The starting design is an antibody Fv directed at a DUF3006 domain-containing protein from Mesorhizobium. Every structure and outcome described here comes from computation, and none has been measured in a laboratory.

Target sequence: MEHRHAIRRINDGLWEVYDIDDGRVVFADGVALTNLRDDEALDALELLKGGFLVPSSAPKPADSSLEDTLRSTIRKMKN

Starting design: VH: EVQLQQSGAELVKPGASVKLSCTASGFTITSGLMHWVKQRPEQGLEWIGRILVFEDDTKYDPKFQGKATITADTSSNSAYLQLSSLTSEDTAVYYCSRREFLSALSYWGQGTLVTVSA VL: DIQMTQSPSSLSASLGGKVTITCKASQDISDDLAWYQHKPGKGPRLLIHYADTLQPGIPSRFSGSGSGRDYSFSISNLEPEDIATYYCLQWESLHTFGGGTKLEIK

Modelled complex:
């Protein structure tokens, strides 16, 4: 299960975590790991590797609150 | 032990270019971000830019666009800052820095003084 | 494009006292803010990240607080080694340092 995730640039300054095998964006707790800063994407990747974020199969509708929820989740994992 | 070792002081003429180096030990630069910061005498710190090394992806503060070029060499585990068309405004100490997981710029080099003789 | 206004630009205080430095962002920076100590001849030292999280090895007399646009940094029980220039740094968008606060002990 290791090595299946990586980051990629989606536009100038924004990144996402994707599954190498199918090219699809990764979801954690129903939230897509997209529209991230470079540092957030790197942190999300490390959290996935460590098992502190767990991929989910249930995508949610896109909206702007998605990014805020992800940032809060990443920050809570700093301990 | 994590360390960032920077190249020695430079004395250069206006209009020239200079390339500063920052060599990491205790970690591999390939997987993350390397940053450069400027401090002019008696002035504050300014962020120049950063490179995401394995993507060779750079980002600069607009003030340094066209002035600074950040590169990296994974085989030597080093990041570089090139400054072009030097003027007296470029006389400063230049720091390299590494961001740590779930943190901020936490590892710093010792700084390299660049003096542009007017 | 985010401006950081750090106050005061200089500060003089007594040993054992307490000082407070502030940084105000031109927009919400979502706690993407760090505090640094900088002494001549050395690289900056990270004291606090994510507004209030103390770096390992940094004494608990250093503290940070704030949210949104308004952030504060305090040093209590001032010691001679605290003579330095202090900076905030935001990285919500690009990276912007505050103008710095030069601390002297009188």

Residues are numbered sequentially along each chain, not by an antibody scheme, and binder residues are marked heavy or light. The Fv sits across an acidic target helix. Heavy Leu33 rests on target Asp38, Asp39 and Leu42, heavy Arg50 and Arg99 pair with the helix's aspartates, and heavy Phe101 and Leu102 lie further along it. On one side, CDR-H2 covers target Ile7, Arg9 and Trp15. On the other, the light chain reaches target Arg37, Asp39, Arg75 and Lys78. This design is the first baseline, and a variant replaces the baseline only by improving on it.

## Light Glu92Arg

Light Glu92, in CDR-L3, forms a salt bridge with target Arg37, and the mutation reverses its charge. Predicted binding is stronger, and the variant becomes the baseline. The arginine pairs with target Glu67, although it lies near the like charge of Arg37. Light Ser30 gains a backbone hydrogen bond to target Arg71, while heavy Arg99 loses its bridge to target Asp39 and heavy Leu102 its contact with target Lys78. An acid may be poorly suited to a position within reach of Glu67.

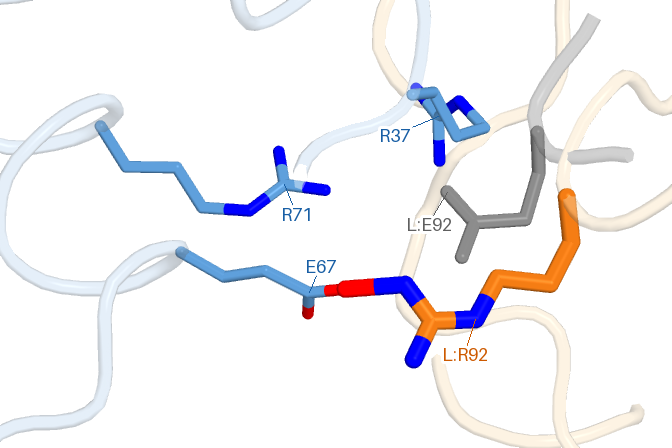
Light Glu92Arg, with the old side chain in gray, the new one in orange, and target Arg37, Glu67 and Arg71 in blue. Only one of the repeated predictions is pictured each time, with dashes for its possible hydrogen bonds; a bond that most other predictions lack is treated as absent in the text.

## Heavy Asp57Leu

In CDR-H2, heavy Asp57 pairs with target Arg9 and lies against Trp15. With leucine here, predicted binding is far weaker. The new side chain touches both residues but cannot balance the arginine's charge. The missing salt bridge is the likely cost, even though heavy Arg99 recovers its own to target Asp39.

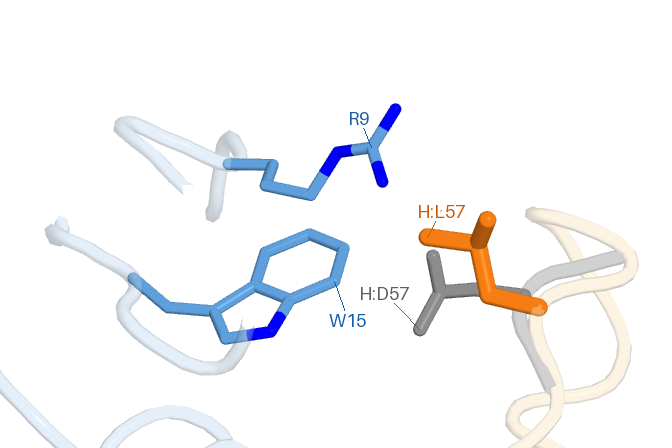
Heavy Asp57Leu beside target Arg9 and Trp15.

## Light Arg92His

Histidine replaces light Arg92, which pairs with target Glu67 and sits near Arg37. Predicted binding is about the same, so arginine stays. The histidine only grazes Arg37 and has no bridge to Glu67. This suggests that the earlier gain owes more to removing the glutamate than to forming a new ion pair.

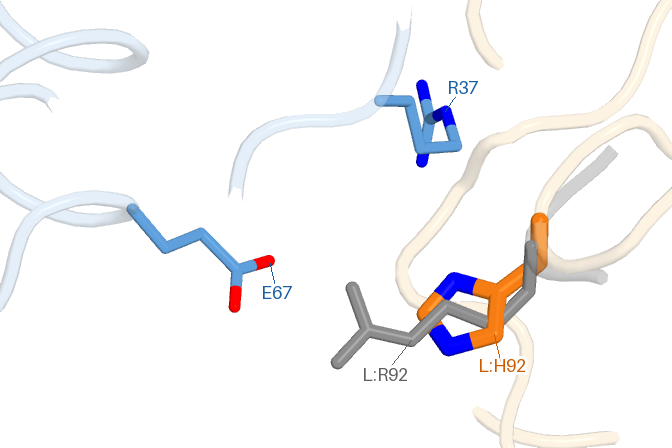
Light Arg92His with target Arg37 and Glu67.

## Heavy Arg99Tyr, heavy Leu102Tyr and light Asp32His

In CDR-H3, heavy Arg99 touches target Asp39 and pairs with Asp43, while heavy Leu102 makes a backbone hydrogen bond to Asp43 and contacts target Ile74 and Met77. Both become tyrosine, and light Asp32, which bridges target Arg37 and Arg71 from CDR-L1, becomes histidine. The variant underperforms severely in silico. It cannot be placed reliably on the target, so its contacts are unknown. Lost salt bridges and added bulk are plausible causes, but no single mutation can be blamed.

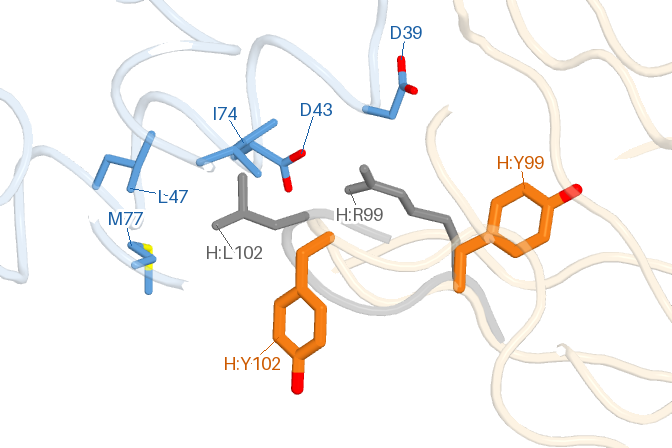
Heavy Arg99Tyr and Leu102Tyr, laid onto the baseline's pose, with target Asp39, Asp43, Leu47, Ile74 and Met77.

## Light Trp91Glu

Light Trp91, a CDR-L3 residue hydrogen-bonded to target Asp39, becomes glutamate. The predicted effect is neutral, and tryptophan is retained. The glutamate lacks that bond and merely brushes target Arg37, so neither the ring nor its hydrogen bond appears essential.

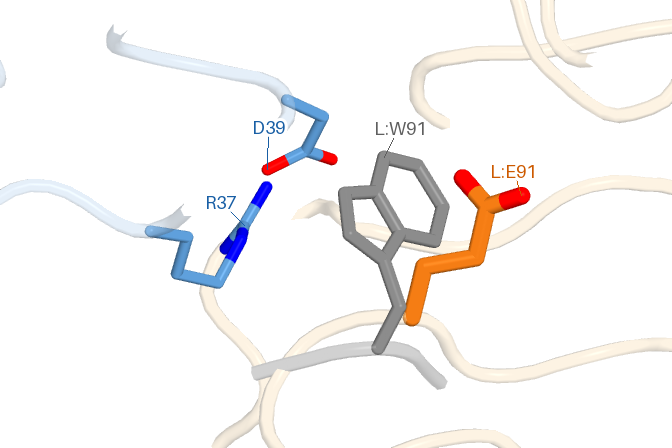
Light Trp91Glu near target Arg37 and Asp39.

## Heavy Leu52Ser

Heavy Leu52, in CDR-H2, nestles against target Trp15 and Leu42. Shortening it to serine is predicted to weaken binding greatly. Serine hardly reaches Trp15, and heavy Leu33 loses its contact with target Asp39. A small polar group probably leaves this hydrophobic patch poorly covered.

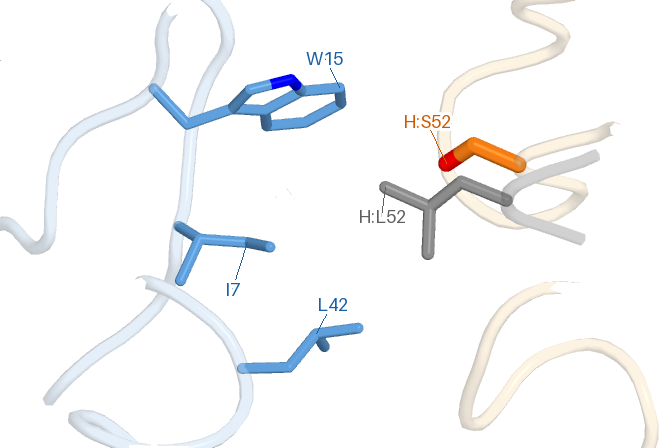
Heavy Leu52Ser with target Ile7, Trp15 and Leu42.

## Light Asp32Gln, Thr53Gln and Trp91Glu

This variant combines light Trp91Glu with glutamines in place of light Asp32, the partner of target Arg37 and Arg71, and light Thr53, which touches target Lys78 from CDR-L2. It is inferior by the score and is set aside. Light Gln32 has only a hydrogen bond to Arg37, light Glu91 makes a backbone hydrogen bond to the same residue, and light Gln53 still touches Lys78. Light Ser30 loses its bond to Arg71. Since Trp91Glu alone is neutral, the lost salt bridges are a reasonable suspect, though Asp32Gln is not tested separately.

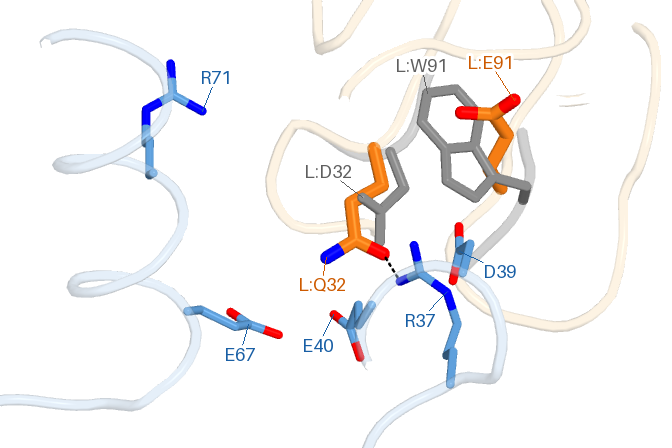
Light Asp32Gln and Trp91Glu with target Arg37, Asp39, Glu40, Glu67 and Arg71.

## Heavy Leu33Arg

Heavy Leu33, in CDR-H1, lies against target Asp38, Asp39 and Leu42, and arginine brings a positive charge to this partly acidic surface. The predicted effect is strongly negative. No dependable arrangement of the complex emerges, so contacts cannot explain the result. The site may be too confined for a long, charged side chain, despite the nearby acids.

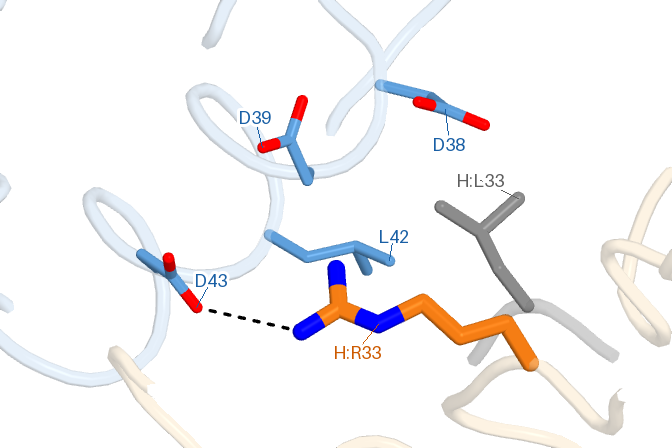
Heavy Leu33Arg with target Asp38, Asp39, Leu42 and Asp43.

## Heavy Arg50Asn

Asparagine replaces heavy Arg50, the CDR-H2 residue that forms a salt bridge with target Asp38. The variant is level with the baseline by the score and is not adopted. Asparagine makes no persistent contact, but heavy Lys59 now pairs with Asp38, and heavy Asp57 lies close to that same acid. The lysine may compensate for the missing arginine.

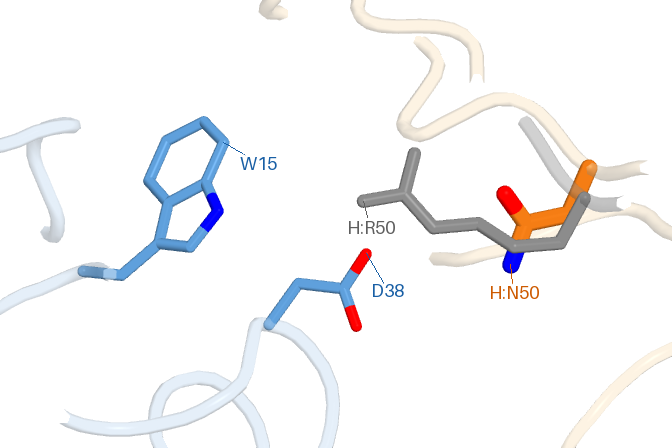
Heavy Arg50Asn near target Trp15 and Asp38.

## Heavy Phe101Pro

Heavy Phe101, in CDR-H3, spreads over target Asp43, Glu46, Leu47 and Met77. The proline variant outperforms the baseline in silico and takes its place. Proline itself touches only Glu46. However, heavy Leu102 gains a contact with Glu46 and a backbone hydrogen bond to target Lys78, and light Tyr50 gains a hydrogen bond to Asp43. Because proline restricts the backbone, it may hold the loop in a shape that seats its neighbours better.

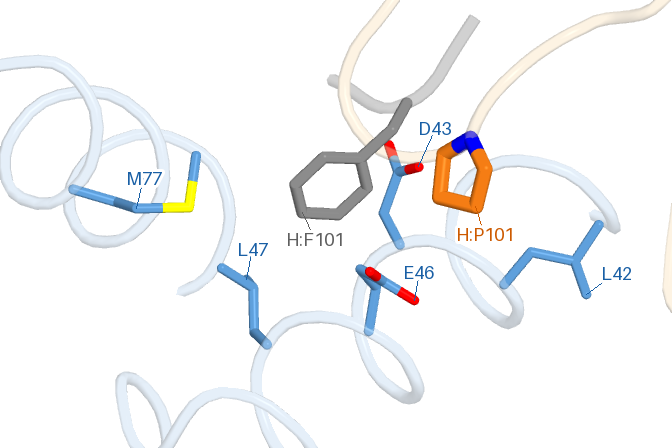
Heavy Phe101Pro with target Leu42, Asp43, Glu46, Leu47 and Met77.

## Heavy Leu102Phe

Heavy Leu102 now contacts target Asp43, Glu46, Leu47, Ile74 and Met77, with backbone hydrogen bonds to Asp43 and Lys78. Phenylalanine leaves predicted binding essentially unchanged, and the baseline stands. The ring keeps all these interactions, which suggests that either hydrophobic residue fills the site adequately. Elsewhere, heavy Leu52 gains a contact with target Leu42, while light Asp31 loses a salt bridge to target Arg75 and light Tyr50 a contact with Ile74.

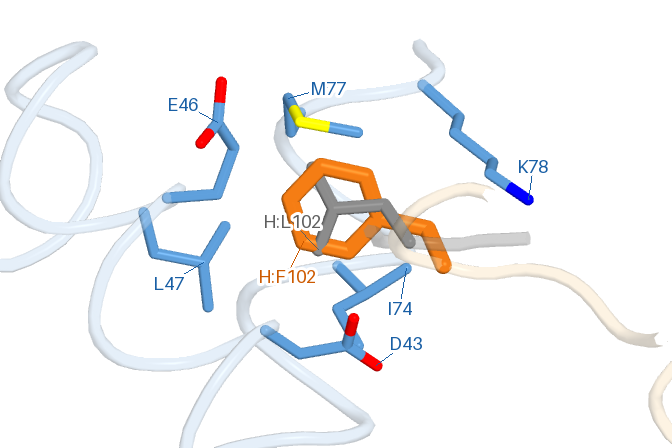
Heavy Leu102Phe among target Asp43, Glu46, Leu47, Ile74, Met77 and Lys78.

## Heavy Ser31Asp, Glu55His and Leu102Phe

Heavy Leu102Phe is now joined by mutations at heavy Ser31, which skims target Leu42 from CDR-H1, and heavy Glu55, which leans on target Trp15 from CDR-H2. The combination is predicted to strengthen binding, and all three mutations enter the baseline. Heavy His55 keeps the Trp15 contact, and also packs against target Ile7 and hydrogen-bonds to its backbone. Heavy Asp31 remains marginal, and heavy Phe102 behaves as it does alone. The histidine is thus the likeliest contributor, but its effect is not isolated.

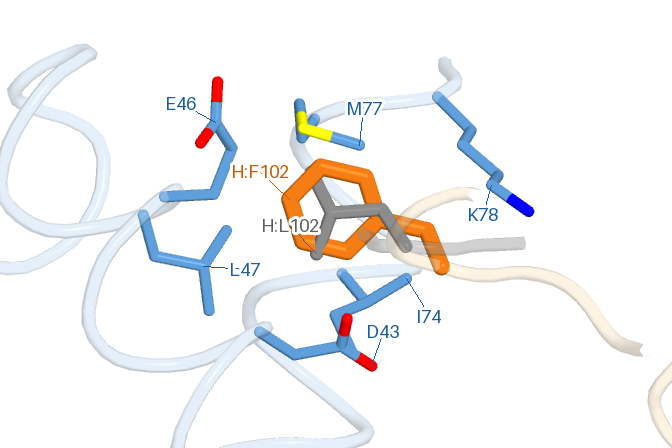
Heavy Leu102Phe in the combined variant, with target Asp43, Glu46, Leu47, Ile74, Met77 and Lys78.

## Heavy Leu33Tyr

Tyrosine takes the place of heavy Leu33 against target Asp38, Asp39 and Leu42. Predicted binding is weaker. The tyrosine adds a hydrogen bond to Asp38 but no longer touches Asp39, and heavy Leu52 parts from Leu42. As with arginine, a larger side chain seems to disturb a close fit.

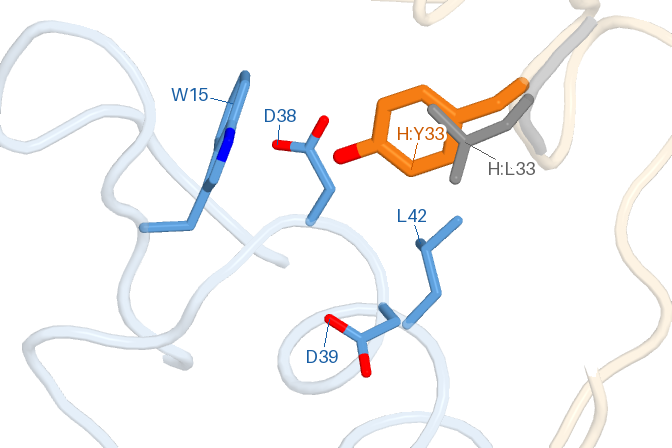
Heavy Leu33Tyr with target Trp15, Asp38, Asp39 and Leu42.

## Heavy Asp57Ile

Heavy Asp57, still paired with target Arg9 and resting on Trp15, becomes isoleucine. This variant underperforms in silico. Only the Trp15 contact survives. Both hydrophobic replacements at this position lose the salt bridge, which supports the inference that the charge matters.

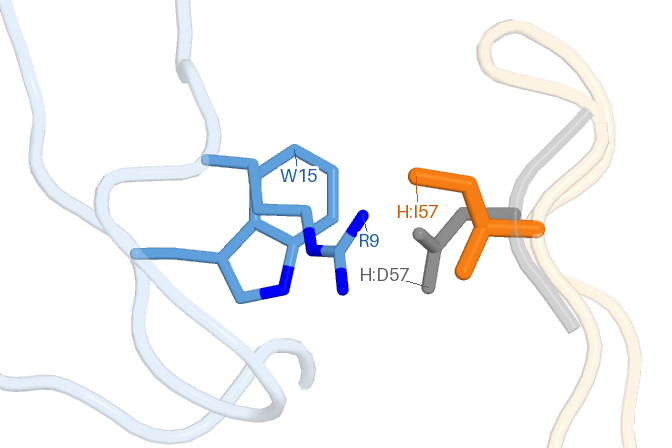
Heavy Asp57Ile beside target Arg9 and Trp15.

## Light Tyr50Arg

Light Tyr50, in CDR-L2, has no stable target contact in the current baseline. Arginine makes little difference to predicted binding and is not kept. It lies against target Arg71, where repulsion may offset the added packing. Heavy Lys59 also gains a salt bridge to target Asp12, while light His49, in the framework, loses a hydrogen bond to target Lys78.

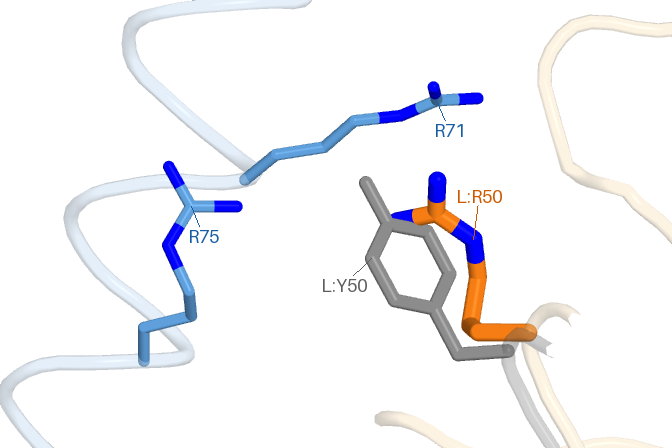
Light Tyr50Arg with target Arg71 and Arg75.

## The resulting design and what the predictions favor

The best design carries light Glu92Arg and heavy Ser31Asp, Glu55His, Phe101Pro and Leu102Phe. Its predicted binding is far stronger than that of the starting design, and its interface is modelled with confidence.

Final design: VH: EVQLQQSGAELVKPGASVKLSCTASGFTITDGLMHWVKQRPEQGLEWIGRILVFHDDTKYDPKFQGKATITADTSSNSAYLQLSSLTSEDTAVYYCSRREPFSALSYWGQGTLVTVSA VL: DIQMTQSPSSLSASLGGKVTITCKASQDISDDLAWYQHKPGKGPRLLIHYADTLQPGIPSRFSGSGSGRDYSFSISNLEPEDIATYYCLQWRSLHTFGGGTKLEIK

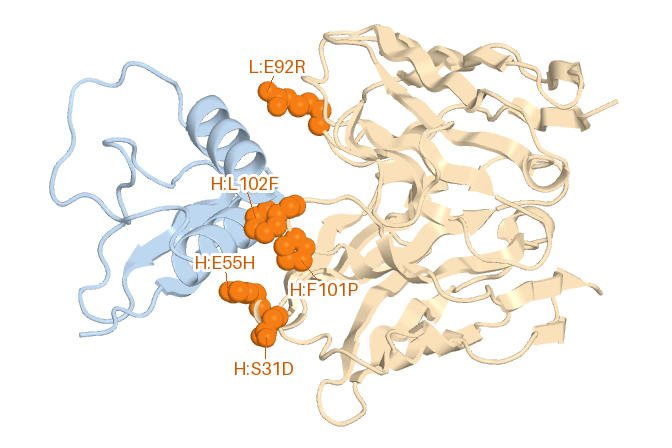
The whole final complex, with the target in pale blue, the binder in pale orange and the side chains that differ from the start as orange spheres.

The predictions favor close hydrophobic packing around target Trp15 and Leu42, supplied by leucines at heavy 33 and 52, with an acid at heavy 57 facing target Arg9. Histidine at heavy 55 probably helps by reaching target Ile7. In CDR-H3 they favor proline at heavy 101, followed by leucine or phenylalanine against target Leu47, Ile74 and Met77. At light 92, arginine is preferred to glutamate, and histidine does about as well. Heavy Arg99 and light Asp32 are worth keeping for their salt bridges, although that evidence comes only from combined mutations.

Heavy 50, light 50 and light 91 each tolerate the one substitution tried. The changes the predictions disfavor are a larger or charged residue at heavy 33, a small polar one at heavy 52, and a hydrophobic one in place of the acid at heavy 57.